Changes to an antibody Fv against a Polycladomyces DUF2283 domain-containing protein

Target sequence: MKAQVTYDDYAGMGYIYFTPPTPGCVVKTVELEVNSDLMLDFDRNGRLVGIELGGKTSDRLKEWAGRNHIFEKHFHHDKGYFFRFMMTDLPHTLQYAVVEHVVFHFKDDRYNDFIGIDLYDIDQYSESFLVGN

Starting Fv: VH: EVQLQESGPSLVKPSQTLSLTCSVTGDFSDDDSWSWIRKFPGNKLEYMGYIVDPIRIYYHPSLKSRISITRDTSKNQYYLQLNSVTTEDTATYYCASLSRNVWGAGTTVTVSS VL: DIVLTQSPATLSVTPGDSVSLSCRASQSVSMYIHWYQQKSHESPRLLIKYASTLESGIPSRFSGSGSGTDFTLSINSVETEDFGMYFCQQTYLRSFTFGGGTKLEIK

Predicted structure:
């Protein structure tokens, strides 16, 4: 079974899958505006299906390589349910970036220290893939 | 163990599309990354891009407007297409798995009228 | 993009000499420098990964050092099979830039 988190030690690049990969599903790849080392892969319906992290942005992800079911289900009083992955406990989150219904969390004010992601459009994702329930 | 072999034309005319095939044999996985690299006359190496099965593709920015890297899963083949070639594209082309440290033997392509 | 400057461009030596080849990056690449050897009509051969880790099957006379922007490949007691081109490559940024190379040739 393919792991949800992969890390390429040769390149220092990590990847997080949000959906089981299928051939040809990615039709668009864009850089995150605030951090060009974070690449966003979208399918034909505009769903974010995975992200690739390079350079310093990938540093924390290395210890997560090989893991599955890394998300937890949470509730926001204004936006409803969402899936959250956080690599650090209780950070004072300094900055975040929003792309569509996705929130990227950073520990630093220059958007280099990526620490987590929230997926708010939960009907687009499989809870059993992300959370394992 | 994995083995790679490049194939394609040795001569291509300017303005045409260069098309190369990388054939993969052995024990490999969908997680493997397949790179294209070329060596110019004068012994300069240029990284061109990669594909990771089934969904991840990267192109070097200097080539992004002209390059395409694709896969045929039924044949265990990966393809390089380079559009609108000039004599500056004359090089030996390699496919490689850098993480596995496996390289093809290379194929020399001359772009000339 | 990152530029990797290798020096010297050519190094002429006698077998048995010990040599050092330099690779300097235009910005920090941490430890993500790899060293390749390429002989005429052969594919590149990985020698050192992550600045200092010797690849399996490579003779111990090869070693690497450095971090950040300054990196060195050392060959202790050059053998006749060692002549050829040597390239550094960075994989810190996705461009995976190669250096311009150092030619190691017999004096």
């Amino acid at each position: 079974m393919k792991a949800q988190v992969t890390y390429d030690d040769y390149a220092g690049m990590g990847y997080i899958y949000f959906t089981p990969p299928t051939p040809g599903c990615v039709v668009k790849t864009v850089e995150l505006e605030v951090n060009s080392d974070l690449m966003l892969d979208f399918d034909r319906n505009g769903r974010l299906v995975g992200i690739e992290l390079g350079g310093k942005t990938s540093d924390r992800l290395k210890e997560w390589a090989g893991r599955n079911h890394i998300f937890e289900k949470h509730f926001h009083h204004d936006k409803g349910y969402f899936f959250r992955f956080m690599m650090t406990d209780l950070p004072h989150t300094l900055q975040y970036a929003v792309v569509e219904h996705v929130v990227f969390h950073f520990k630093d004010d220059r958007y280099n220290d990526f620490i987590g992601i929230d997926l708010y459009d939960i009907d687009q994702y499989s809870e059993s893939f992300l959370v394992g329930n | 163990e994995v083995q790679l072999q490049e194939s394609g034309p040795s001569l291509v005319k300017p303005s045409q599309t260069l098309s190369l095939t990388c054939s993969v044999t052995g024990d490999f996985s969908d997680d493997d990354s397949w790179s294209w690299i070329r060596k110019f006359p004068g012994n300069k190496l240029e990284y061109m891009g990669y594909i990771v099965d089934p969904i991840r593709i990267y192109y070097h920015p200097s080539l992004k407007s002209r390059i395409s890297i694709t896969r045929d899963t039924s044949k265990n083949q990966y393809y390089l297409q380079l559009n609108s070639v000039t004599t500056e594209d004359t090089a030996t082309y390699y496919c490689a798995s850098l993480s596995r440290n496996v390289w093809g033997a290379g194929t020399t392509v001359t772009v000339s009228s | 993009d990152i530029v990797l400057t290798q020096s010297p461009a050519t190094l002429s030596v006698t077998p048995g000499d010990s040599v050092s080849l330099s690779c300097r990056a235009s910005q920090s690449v941490s430890m993500y420098i790899h060293w390749y050897q390429q002989k005429s009509h052969e594919s590149p051969r990985l020698l050192i990964k992550y600045a200092s880790t010797l690849e399996s099957g490579i003779p111990s006379r090869f070693s690497g050092s450095g971090s950040g922007t300054d990196f060195t490949l050392s060959i202790n007691s050059v053998e006749t099979e060692d002549f050829g081109m040597y390239f550094c490559q960075q994989t810190y940024l996705r461009s995976f830039t190669f250096g311009g190379g150092t030619k190691l040739e017999i004096k």

At the starting site, VL surrounds the target's Y10 and A11 loop and reaches M13 and E52 on its strands. VH CDR-H2 lies against Y15, Y17 and the loop from P21 to V26, while VH D31 pairs with K2. Residues marked VH or VL are the binder's, numbered sequentially along each chain; unmarked residues are the target's. Nothing here comes from a lab: every structure and outcome is computed. Each step is compared with the baseline, the best design so far.

Step 1 changes Y to K at position 32 of VL, in CDR-L1, where the tyrosine rests on A11 and G12. The change is predicted to make the Fv bind better, and it enters the baseline. The lysine keeps touching G12 and hydrogen bonds to S58 and the backbone of G12 and G55. A flexible amine probably suits this exposed backbone better than a rigid ring.

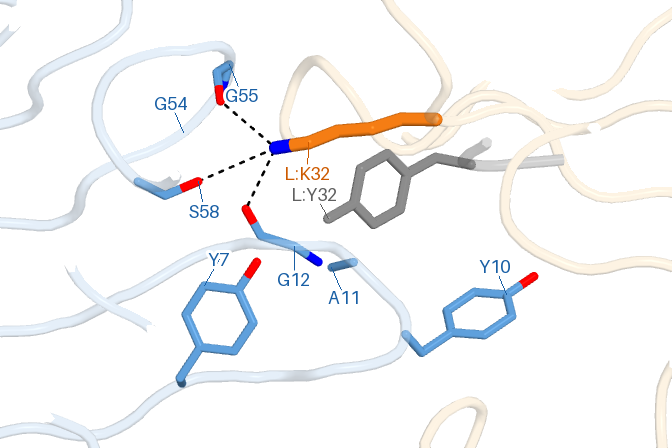
Y to K at VL position 32 near A11, G12, G55 and S58, with the old side chain gray, the new one orange and target residues blue. Throughout, dashed lines are the polar contacts of just the one model drawn; the description keeps to bonds found in a majority of the models.

Step 2 changes P to G at position 54 of VH, Y to N at position 92 of VL and R to N at position 94 of VL. The proline touches P21 and P23, the tyrosine G55, and the arginine M13, M39 and E52. Predicted affinity falls. The glycine trades its packing for a backbone hydrogen bond with G24, VL N92 only grazes the target, and VL N94 replaces a salt bridge to E52 with a hydrogen bond. Any of these could contribute.

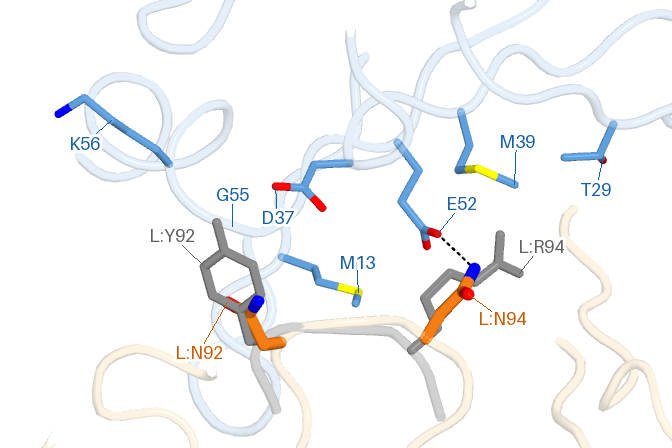
Y to N at VL position 92 and R to N at VL position 94, near M13, D37, E52 and G55.

Step 3 changes I to R at position 55 of VH, in CDR-H2, where the isoleucine nestles among Y17, P21, T22, C25 and V26. The prediction is strongly unfavorable. The variant has no reliable pose, so contacts cannot explain the loss.

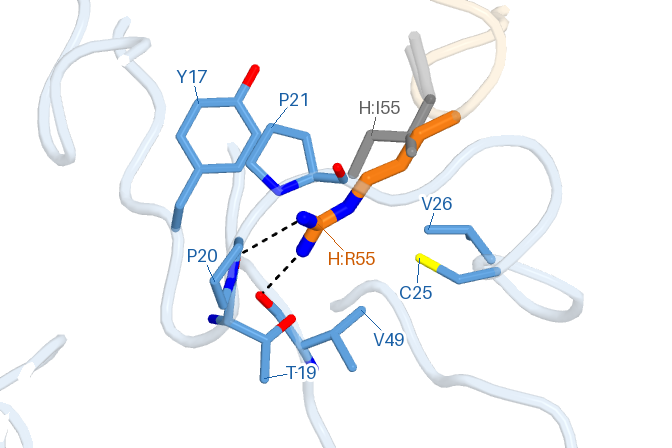
I to R at VH position 55, near Y17, P21, C25 and V26.

Step 4 changes F to L at position 96 of VL, a CDR-L3 residue lying against A11 and M13. The variant shows greatly reduced predicted binding. The leucine just brushes M13, and VL H34 loses its hydrogen bond to the Y10 backbone. The broad ring probably fills space that helps seat this loop.

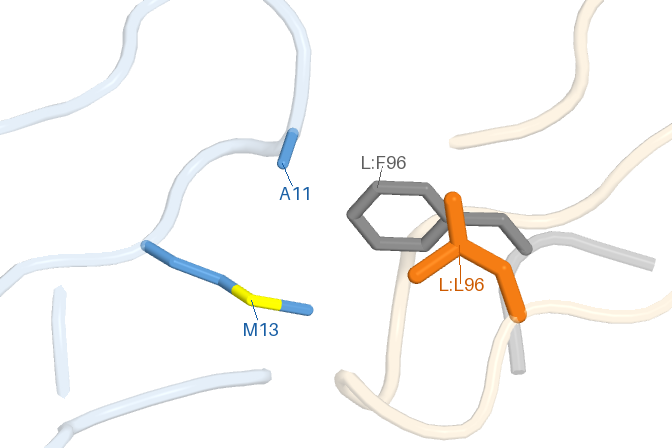
F to L at VL position 96, beside A11 and M13.

Step 5 changes P to I at position 54 of VH, which sits against P21 and P23. When this is modelled, the complex is destabilized. The isoleucine keeps only P23, suggesting that a larger, branched side chain fits poorly beside this proline-rich loop.

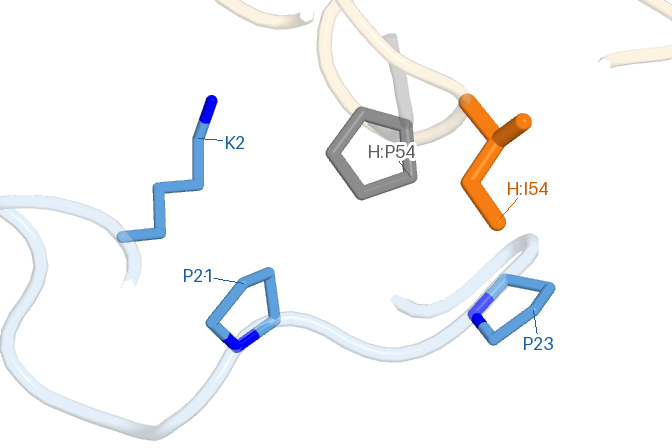
P to I at VH position 54, near K2, P21 and P23.

Step 6 changes T to S at position 91 of VL, in CDR-L3. The threonine presses on Y10 and A11 and hydrogen bonds to the backbone of both. The Fv is predicted to bind much worse. Serine holds A11 but lets go of Y10. The missing methyl group probably both provides packing and orients the hydroxyl.

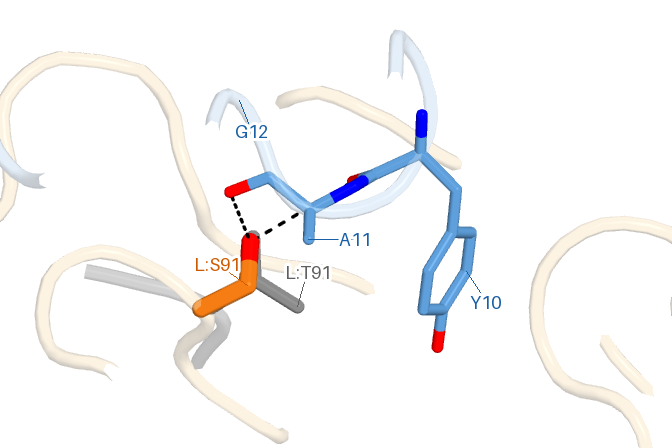
T to S at VL position 91, beside Y10, A11 and G12.

Step 7 changes Y to W at position 50 of VH, R to N at position 94 of VL and F to K at position 96 of VL. The tyrosine hydrogen bonds to E52, the arginine forms a salt bridge with it, and the phenylalanine covers A11 and M13. Predicted affinity falls sharply, and no dependable pose emerges. Disturbing E52's partners or putting a charge on a nonpolar patch could each be costly, but the effects cannot be separated.

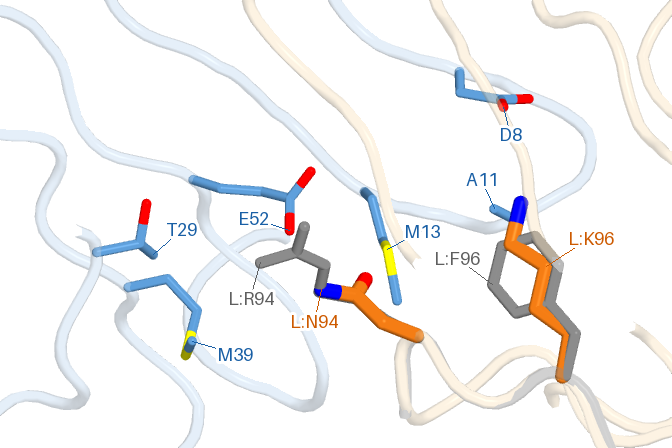
R to N at VL position 94 and F to K at VL position 96, laid onto the earlier pose near A11, M13 and E52.

Step 8 changes I to L at position 55 of VH, R to F at position 56 of VH and Y to F at position 50 of VL. The isoleucine lies between Y17 and V26, the arginine engages T6, Y15, Y17 and E52, and the tyrosine hydrogen bonds to the backbone of D9, Y10 and G12. The combination is computed to be highly unfavorable, with an uncertain pose. Neither phenylalanine can supply the polar bonds it replaces, a plausible but unisolated cause.

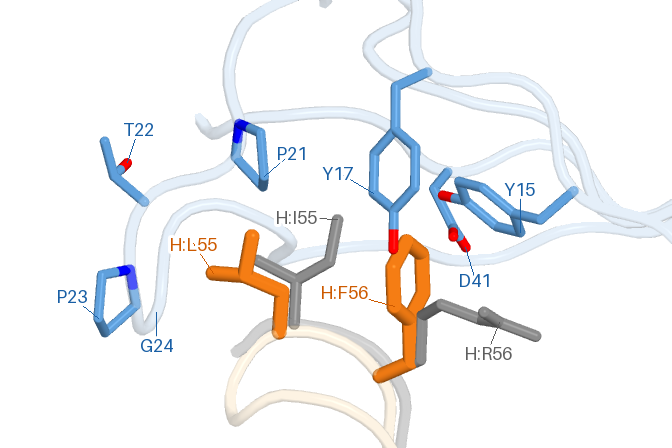
I to L at VH position 55 and R to F at VH position 56, laid onto the earlier pose near Y15, Y17 and P21.

Step 9 changes V to K at position 29 of VL, a CDR-L1 residue with no lasting target contact. The variant shows improved predicted binding and becomes the baseline. The lysine only skims S36, but VL S30 now meets G55, and VL Y92 and VL L93 meet D37. Meanwhile VL K32 loses its bonds to the G12 and G55 backbone, and VH Y50 its bond to E52. The gain seems indirect, perhaps from resettled VL loops.

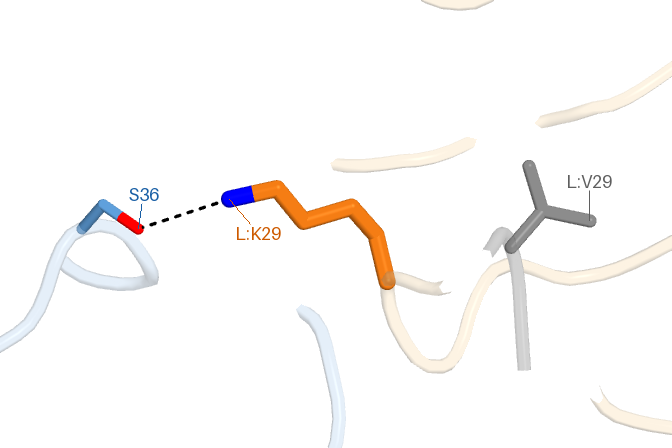
V to K at VL position 29 near S36, with the old binder laid onto the new pose.

Step 10 changes H to Y at position 34 of VL, where the histidine touches Y10 and hydrogen bonds to its backbone. The modelled complex is less stable. Tyrosine keeps both interactions, but VL Y50 loses its packing against D9 and Y10. The larger ring may crowd the pocket around Y10.

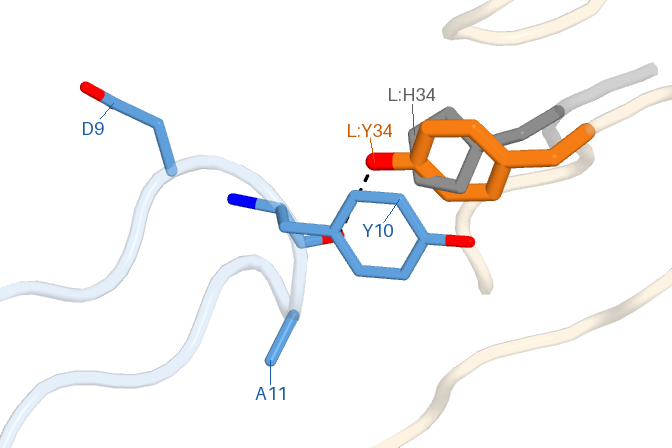
H to Y at VL position 34, beside D9, Y10 and A11.

Step 11 changes I to V at position 55 of VH, again in the patch formed by Y17, P21, T22, C25 and V26. The Fv is predicted to bind about as before, so the baseline stands. Valine retains only P21 and V26, suggesting that the isoleucine's other contacts add little.

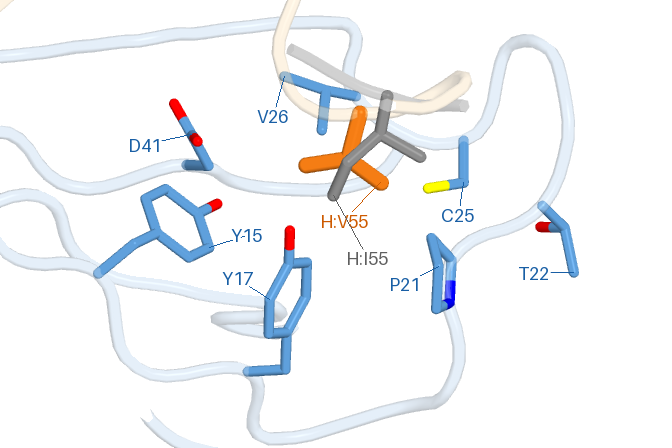
I to V at VH position 55, near Y17, P21, C25 and V26.

Step 12 changes P to A at position 54 of VH, now touching P21, T22 and P23. Predicted affinity stays about level, and the change is not kept. Alanine preserves these contacts. VH D53 gains a salt bridge with K2 and a hydrogen bond to Y17, while VH R56 loses its salt bridge with E52. A compact side chain seems sufficient here.

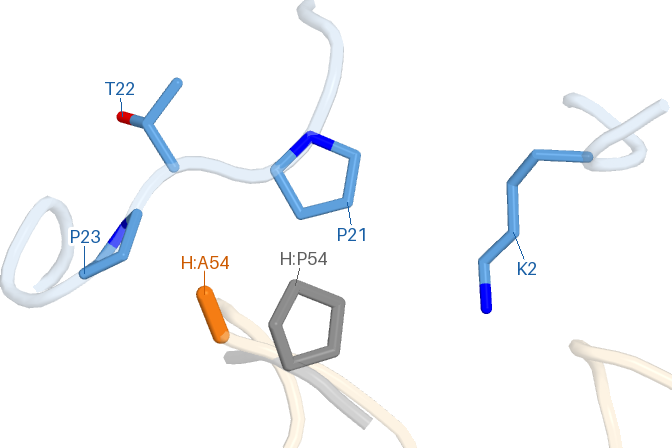
P to A at VH position 54, near K2, P21, T22 and P23.

Step 13 makes three VH changes: D to I at position 31, V to E at position 52 and P to M at position 54. The aspartate pairs with K2, the valine grazes K2, and the proline rests on P21 through P23. The prediction is strongly unfavorable. VH I31 has no steady contact, VH E52 and VH M54 hardly reach the target, and VH D30 and VH D53 lose their hydrogen bonds to K2. Releasing K2 and adding bulk beside the loop may both matter.

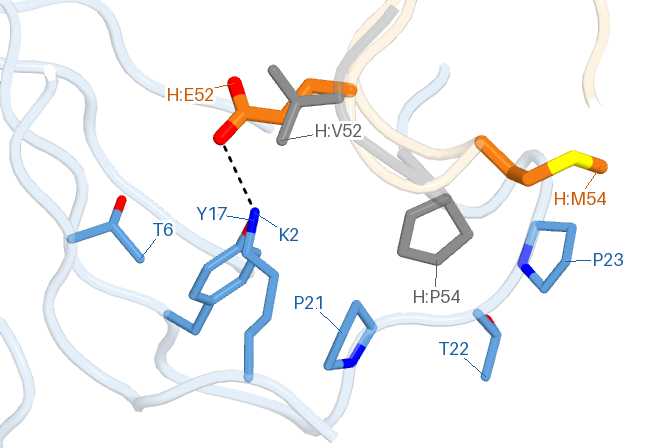
P to M at VH position 54 and V to E at VH position 52, near K2, Y17, P21 and P23.

Step 14 changes I to V at position 55 of VH, S to N at position 30 of VL and K to Y at position 32 of VL. The isoleucine occupies its patch by Y17, the serine touches G55 and K56, and the lysine touches G12. The variant shows reduced predicted binding. The valine keeps P21, C25 and V26, the asparagine keeps only G55, and the tyrosine covers A11 and G12. Valine alone is neutral, so suspicion falls on the VL pair, which includes a reversal of step 1.

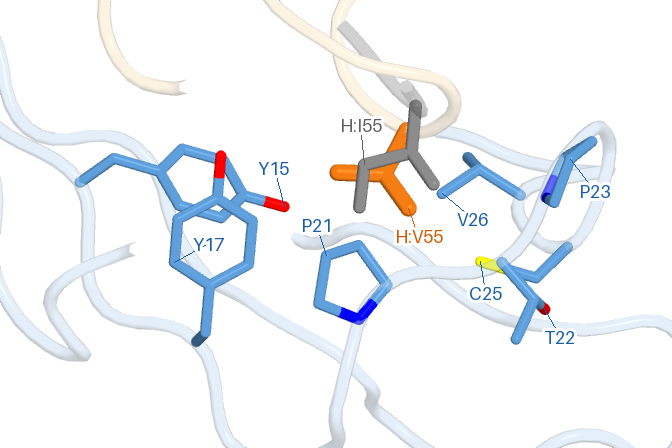
I to V at VH position 55, near Y17, P21, C25 and V26.

Step 15 changes P to A at position 54 of VH, I to R at position 55 of VH and I to L at position 33 of VL. The proline touches P21 through P23, the VH isoleucine spans Y17 to V26, and the VL isoleucine has no steady contact. The modelled complex is stabilized, and all three changes enter the baseline.

The alanine touches T22 and P23, and the leucine stays off the target. The arginine lies along Y15, Y17, P21, C25, V26 and V49, hydrogen bonding to T19 and to the backbone of T19, P20 and V49. Its long stem seems to suit the nonpolar walls while its tip finds polar partners. Yet arginine alone fares badly in step 3, on an earlier baseline, and alanine alone is neutral. Removing the proline may let the arginine settle, but VL L33 or VL K29 could also matter, so no single change earns the credit.

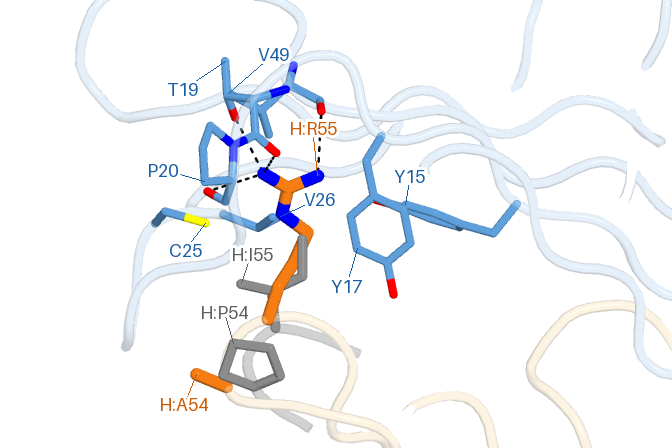
I to R at VH position 55 and P to A at VH position 54, near Y15, Y17, T19, P20 and V49.

Step 16 changes Y to L at position 58 of VH, where the tyrosine lightly touches Y15 and D41. The Fv is predicted to bind much the same, and the baseline stays. Leucine makes no lasting contact, so this position appears peripheral.

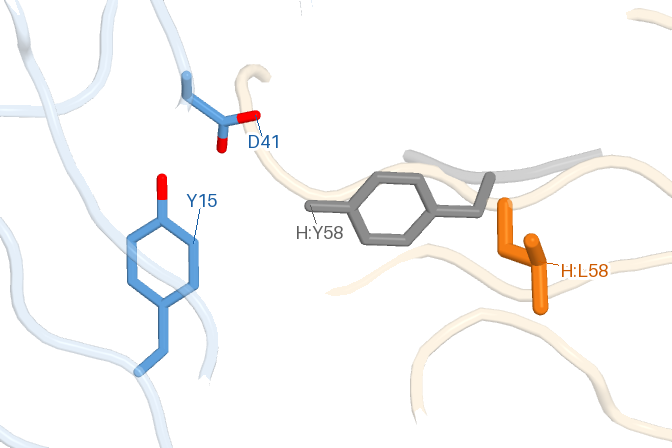
Y to L at VH position 58, near Y15 and D41.

Step 17 changes R to K at position 56 of VH. The arginine lies on Y15 and Y17 and hydrogen bonds to T6 and Y17. Predicted affinity falls. Lysine keeps only Y15. Since the charge is unchanged, arginine's flat, hydrogen-bonding tip is probably what this spot needs.

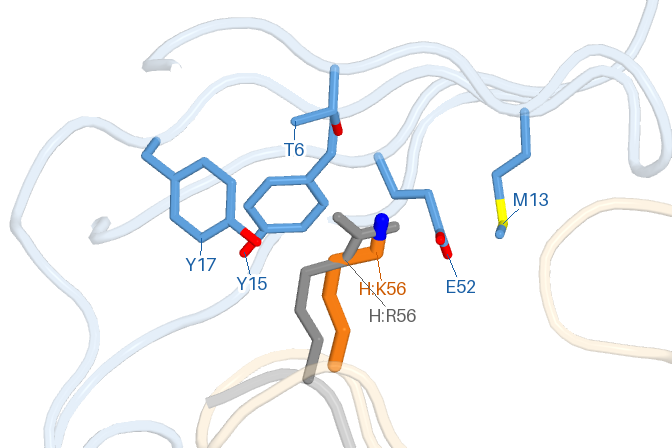
R to K at VH position 56, near T6, Y15 and Y17.

The best design is the one from step 15, with a confidently modelled interface and far better predicted binding than the start. It carries VH A54, VH R55, VL K29, VL K32 and VL L33.

Final Fv: VH: EVQLQESGPSLVKPSQTLSLTCSVTGDFSDDDSWSWIRKFPGNKLEYMGYIVDARRIYYHPSLKSRISITRDTSKNQYYLQLNSVTTEDTATYYCASLSRNVWGAGTTVTVSS VL: DIVLTQSPATLSVTPGDSVSLSCRASQSKSMKLHWYQQKSHESPRLLIKYASTLESGIPSRFSGSGSGTDFTLSINSVETEDFGMYFCQQTYLRSFTFGGGTKLEIK

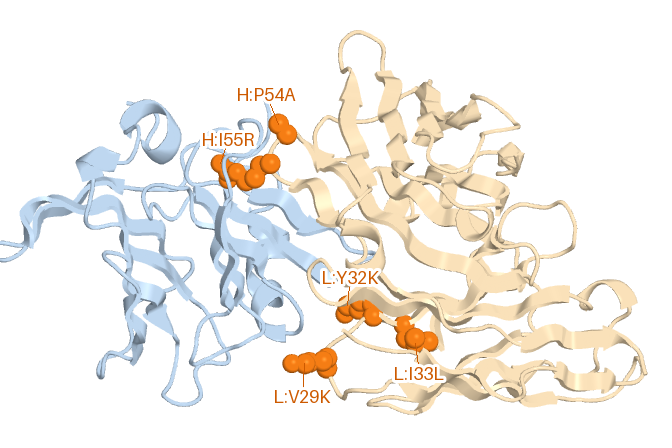
The whole final complex, with the target pale blue, the binder pale orange and side chains that differ from the start as orange spheres.

The predictions favor a close fit around the target's Y10 and A11. VL H34, Y36, Y50, Q89 and T91 supply hydrogen bonds there, while VL F96 and VH L98 add nonpolar packing. Shrinking VL T91 or VL F96 is very costly, and enlarging VL H34 also hurts. Nearby, lysine is favored at VL positions 32 and 29, the latter probably indirectly.

Across Y15, Y17 and the proline-rich loop, the predictions favor proline or alanine at VH position 54, rather than a larger side chain, and arginine over lysine at VH position 56. VH position 55 accepts isoleucine or valine, while arginine is favored only alongside the other final changes and should not be transplanted alone. VH position 58 looks tolerant.

At the edges, the final model pairs VH D31 and VH D53 with K2, and VL R94 with D41 and E52. Every variant removing VH D31 or VL R94 is predicted to bind worse, though always with other changes present, so the cautious course is to keep those charges.